# Editing a nanobody against CaiE

The target is carnitine operon protein CaiE, possibly a single domain of it: MFQIGHGAIIHGCVIGENVIIGMNSTILNDAIIGNDSIVGAGSVVTEGKKFPDRSLILGTPGKVIRELTDEKIRQNALVYVELAKQSQFSISK

The starting design is a nanobody: QVQLVESGGGVVQAGGSLRLSCAASGSTSSIDGMAWYRQAPGNVRRLVAAITRRKGITNYEDSVRGRFTISRDNAENTVSLQMNSLKPEDTAIYYCNVSYRDPSTGRYYNSWGQGTQVTVSS

The two are predicted to dock like this:
Amino acid sequence: MFQIGHGAIIHGCVIGENVIIGMNSTILNDAIIGNDSIVGAGSVVTEGKKFPDRSLILGTPGKVIRELTDEKIRQNALVYVELAKQSQFSISK
Amino acid sequence: QVQLVESGGGVVQAGGSLRLSCAASGSTSSIDGMAWYRQAPGNVRRLVAAITRRKGITNYEDSVRGRFTISRDNAENTVSLQMNSLKPEDTAIYYCNVSYRDPSTGRYYNSWGQGTQVTVSS
């Protein structure tokens, strides 16, 4: 799990493993996002919404557009690892 | 920073019950939600149950719905998982998790407990 810095707003929610939170998205209080999901850039997840695992969530308000494939879920994990390496490298230097 | 300590794991017969508890300490005022995850042998760690801080909204993985109950106690720094009608497939290491925001950096983090083993024998 990672936080996209300036622009994503995350407060009062539970976010599972291997989730990508898109830039400029907002996740409001009491939302629950299942594992292996993507919240698309600019989306707004409204208060109290529950999303199952493997959800592609887009829009304002955010809705499940489709279930993510096994390949896309693997790509999510690779993106998360790469961002973590970049952050650790930049911070330590 | 939030530190977590799980307790309540053990060995139980199928059909039995266990109650897991997780105590959070440290910078607990920033906790947004609490959860239990489990990792069965040979599998990745997956969300079992979650509860949000503000309204206590809960969610459960389908296989435990109706059998497990997540609750946050009156102190708001302890989360519990009541596990009823246990089955052998519930055997796993159970991890407590909290989601919180570091007020000094604004970054969103998860903290994990050390895990507590639950073994359900047939």

All structures and binding outcomes here are computed; none is measured. Numbering is sequential along each chain rather than by antibody convention.

The nanobody sits mostly on target loops. In CDR2, A50 rests on target V14 and I32, T52 hydrogen-bonds to target D30, and R54 and K55 form salt bridges with target E47. CDR3 reaches target M1, I10 and C13, while framework R46 pairs with target D36. Each design edits the binder and is compared with the reference, the best design so far.

## 1. What do A50S and Y108W do?

Prediction: The modelled interface deteriorates. In the reference, A50 touches nonpolar target V14 and I32, and CDR3's Y108 lies against target I10 and hydrogen-bonds to the target C13 backbone. Added polarity or a larger ring may fit poorly, but no reliable pose emerges to show which.

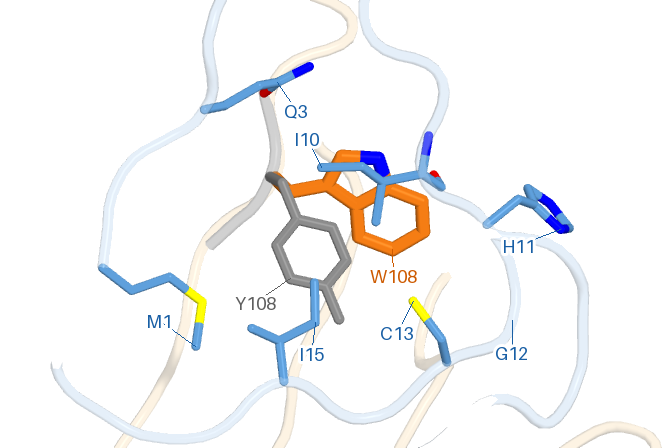
Y108W (old side chain gray, new orange) laid onto the earlier pose, near target I10 and C13 (blue). Each close-up shows one of several predicted models, with close polar atoms joined by dashes; a bond that most other predictions lack is treated as absent in the text.

## 2. How do G33F and N59Y fare?

Prediction: Computed binding goes down. CDR1's G33 grazes target C13 and V14, and CDR2's N59 contacts target I32 and K50. A ring may not fit where glycine sits, though the variant's placement is too uncertain to tell.

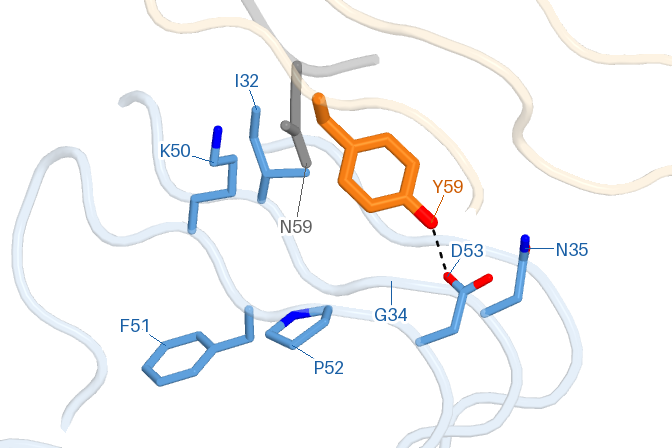
N59Y beside target I32 and K50.

## 3. What about I51L and T58S?

Prediction: The modelled interface improves, and this becomes the reference. In CDR2, L51 loses isoleucine's faint contact with target V14, while S58 keeps the backbone hydrogen bond to target K50. Framework L47 settles onto target V14 and G16, but framework contacts with target E17 disappear. These shifts do not clearly explain the gain.

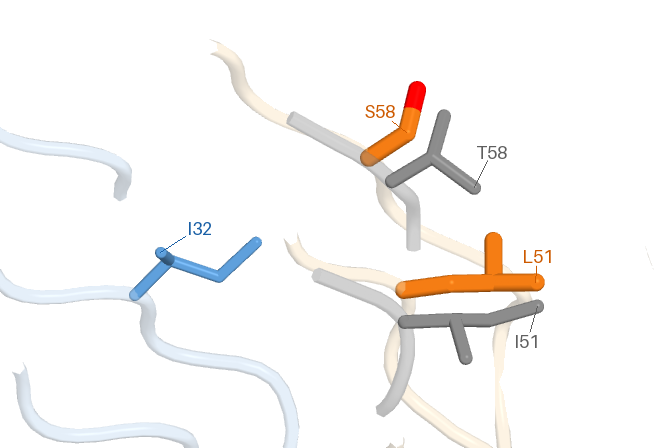
T58S and I51L with target I32.

## 4. What happens with G56E, N59D and Y108H?

Prediction: Together they are predicted to be severely damaging, and no dependable complex emerges. CDR2's G56 lies near target D30, so added acids may be repelled. Histidine may also be a poor substitute for Y108 against nonpolar target F2 and I10.

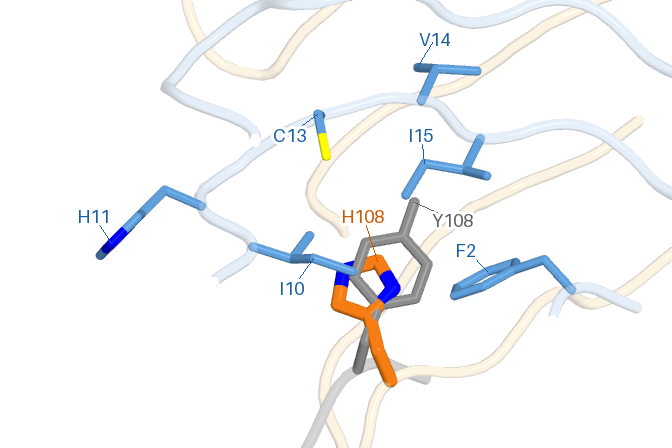
Y108H near target F2 and I10.

## 5. Does I57N make a difference?

Prediction: It is predicted to be tolerated, and the reference stays. CDR2's I57 leans on target D30, I32 and K50. Asparagine keeps the I32 and K50 contacts and hydrogen-bonds to K50 and the backbone of D30 and G48, apparently an even trade.

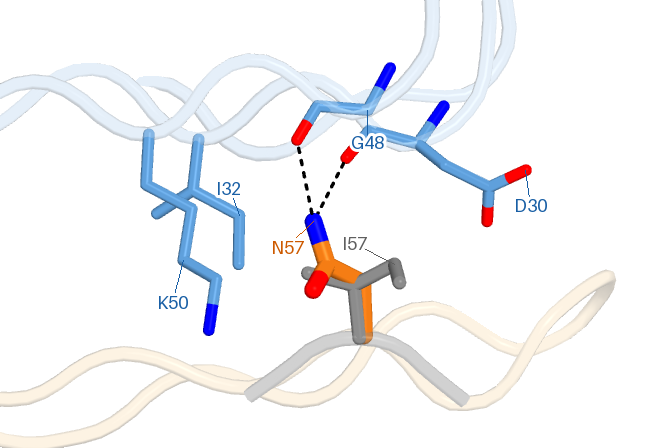
I57N among target D30, I32, G48 and K50.

## 6. What does K55E do?

Prediction: Computed binding drops sharply, leaving the pose unresolved. K55 forms a salt bridge with target E47 and touches target D30. Reversing its charge probably sets the binder against both acids.

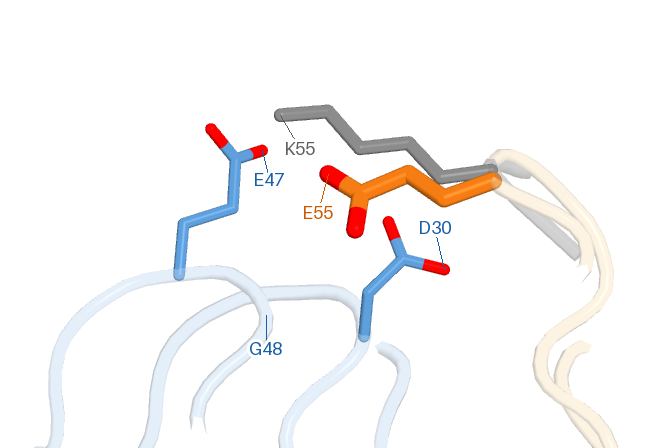
K55E laid onto the earlier pose, near target D30 and E47.

## 7. How do I57N, Y108F and N110R combine?

Prediction: They are predicted to strengthen binding greatly and are carried forward. CDR3's N110 only brushes target F2; arginine rests against it, forms a salt bridge with target E17 and hydrogen-bonds to the backbone of target I15 and K93. F108 gives up tyrosine's hydrogen bond but keeps its packing. N57 and R53 hydrogen-bond to target D30, while K55 loses its salt bridge. R110 is a plausible contributor, though it is not isolated.

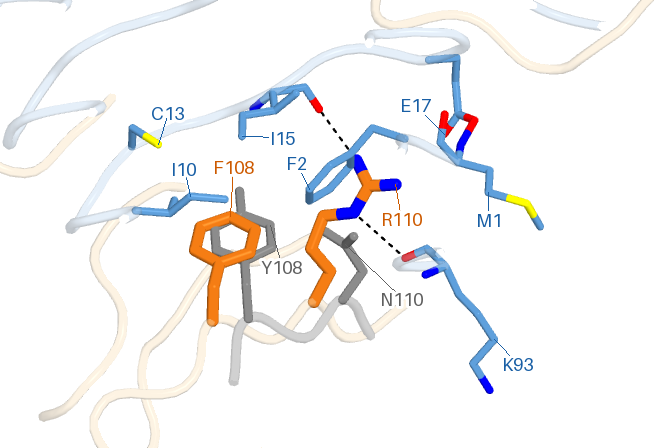
Y108F and N110R with target F2, I10, I15, E17 and K93.

## 8. What follows from T52I?

Prediction: The modelled interface deteriorates badly. Isoleucine adds contact with target C13 but cannot replace threonine's hydrogen bond to target D30. The backbones of binder R53 and R54 also release D30, suggesting that the small hydroxyl side chain organizes this loop.

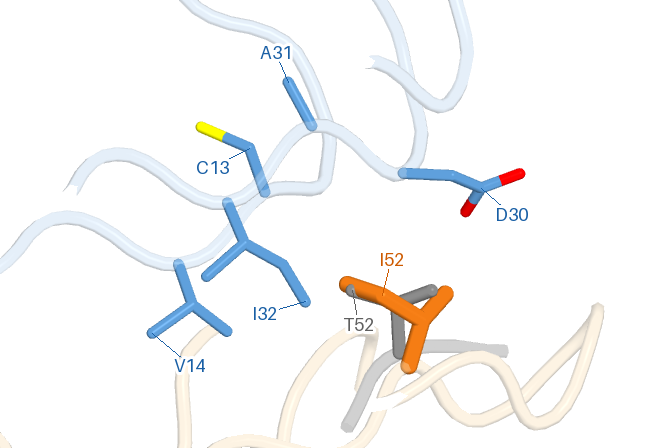
T52I beside target C13, D30 and I32.

## 9. How does N59W fare?

Prediction: Computed binding goes up, making this the reference. Asparagine touches target I32 and K50. Tryptophan also covers target G34, P52 and D53 and hydrogen-bonds to the target F51 backbone. Its broad ring and NH group seem well matched to this loop surface.

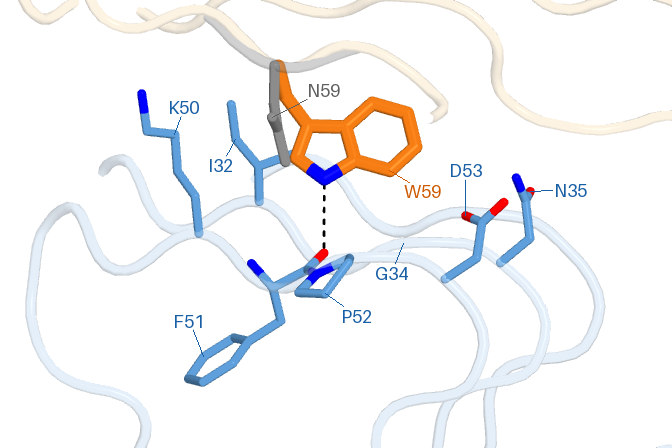
N59W with target I32, G34 and K50 through D53.

## 10. What about G33Y, R101E and R110K?

Prediction: The combination is predicted to weaken binding greatly. Y33 gains packing against target C13 and V14, but CDR3's E101 loses arginine's contact with target H11. K110 stays positive yet loses the target E17 salt bridge and the backbone hydrogen bonds, hinting that charge alone is insufficient.

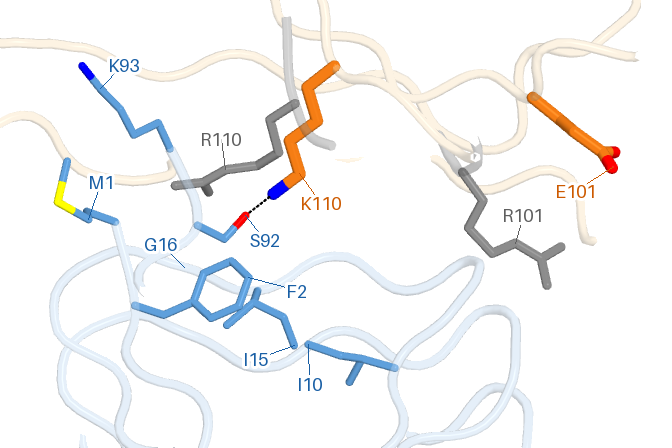
R110K and R101E near target F2, I10, I15 and K93.

## 11. What do T52P, S58Q and R110S do?

Prediction: Computed binding falls steeply, with no trustworthy pose. Proline lacks the hydroxyl that bonds to target D30, and serine is probably too short to reach target E17. Position 58 binds through its backbone, so glutamine's role is unclear.

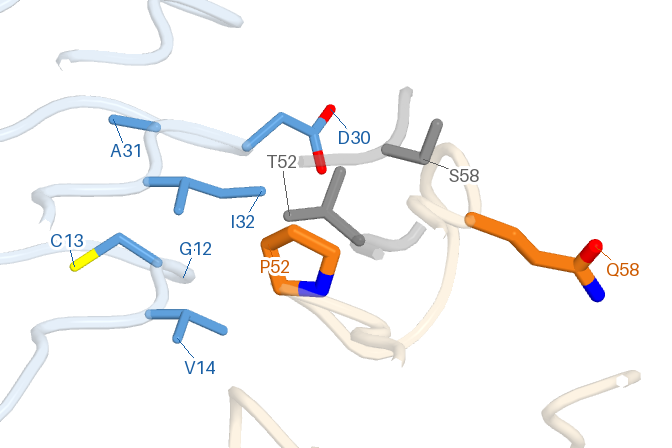
T52P and S58Q, with target V14, D30 and I32.

## 12. How do W59Q, R101H and F108L fare?

Prediction: The modelled interface deteriorates. Q59 retreats to target I32 and K50, while H101 still touches target H11 and L108 still touches target F2 and I10. Losing tryptophan's coverage is a likely cause.

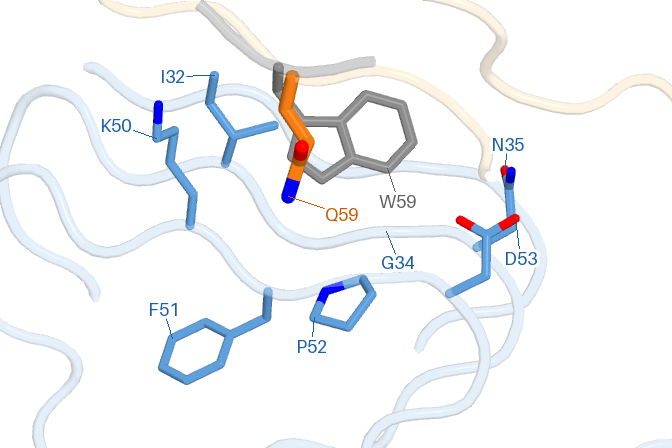
W59Q beside target I32, K50 and P52.

## 13. What happens with G33I and A50Y?

Prediction: The pair is predicted to be highly damaging. Both replace very small residues facing target V14, so crowding is plausible, but the variant cannot be placed with confidence.

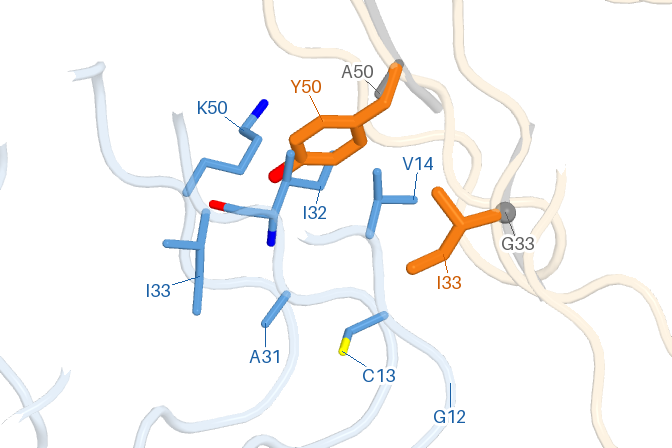
A50Y and G33I laid onto the earlier pose, near target V14 and I32.

## 14. What follows from S99D and R101N?

Prediction: Computed binding goes far down. In CDR3, D99 puts a charge beside nonpolar target V14 and I15, and N101 only skims target H11, where arginine sits snugly. The salt bridge between binder R110 and target E17 also breaks, suggesting a disturbance across the loop.

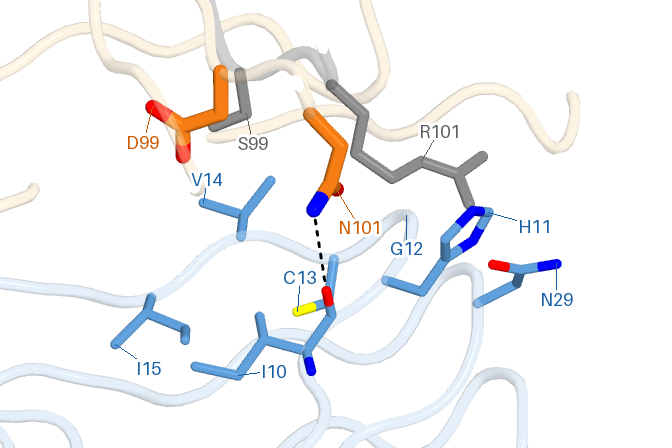
R101N and S99D near target H11, C13, V14 and I15.

## 15. Does F108N make a difference?

Prediction: Computed binding holds about level, and F108 stays. Asparagine keeps contact with target I10 but loses target F2 and C13, so the ring appears dispensable here.

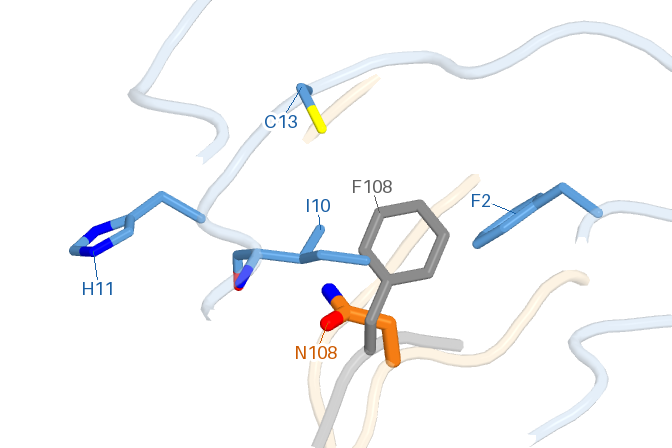
F108N near target F2, I10 and C13.

## 16. What about D32W and S58N?

Prediction: The pair is predicted to be tolerated, leaving the reference in place. In CDR1, W32 extends aspartate's contact with target G12 to target N29 and D30. N58 keeps the backbone bond to target K50, while R110 loses its bond to target K93. The extra contact brings no net gain.

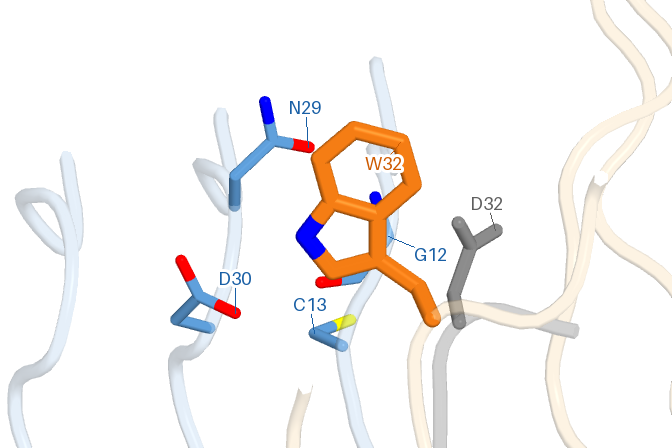
D32W beside target G12, N29 and D30.

## 17. How do D32H, W59N and F108Y combine?

Prediction: They are predicted to weaken binding substantially. H32 still touches target G12, and Y108 regains its hydrogen bond to the target C13 backbone. However, N59 covers less than tryptophan, and binder R53 and R54 lose their backbone bonds to target D30. These losses probably outweigh the gains.

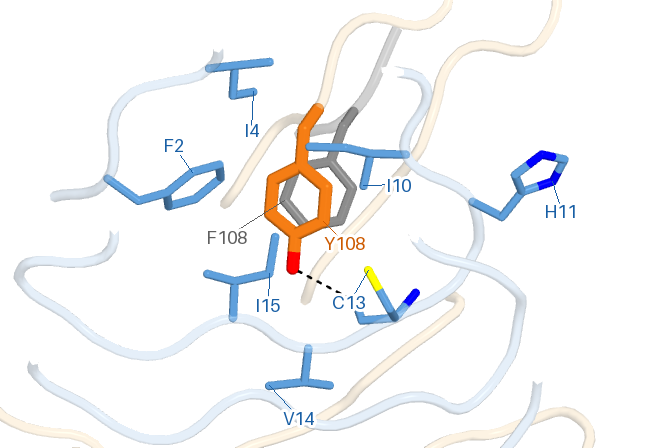
F108Y with target F2, I10, C13 and I15.

## What does this target want from a binder?

Design 9 is the best overall, carrying I51L, I57N, T58S, N59W, Y108F and N110R. Its complex is confidently modelled, and its predicted binding is far better than the starting design's.

Its sequence is: QVQLVESGGGVVQAGGSLRLSCAASGSTSSIDGMAWYRQAPGNVRRLVAALTRRKGNSWYEDSVRGRFTISRDNAENTVSLQMNSLKPEDTAIYYCNVSYRDPSTGRFYRSWGQGTQVTVSS

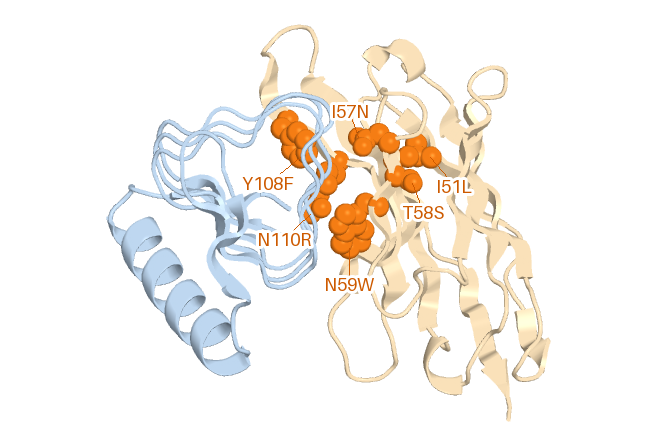
The final complex, with the target pale blue, the binder pale orange and changed side chains as orange spheres.

The predictions favor a small hydrogen-bonding side chain at binder position 52, facing target D30, and tryptophan at 59, spread over target I32 and K50 through D53. Single edits support both choices. They also favor positive charge near target D30 and E47, supplied by R54. Arginine at 110, reaching target E17 and nearby backbone, and arginine at 101, against target H11, look useful, though both are tested only in combinations.

Binder positions 32, 57, 58 and 108 accept some variety. The predictions disfavor an acid at 55 and isoleucine at 52. With less certainty, they also argue against acids at 56, 99 and 101, and against bulk at 33 and 50, where small residues face target V14.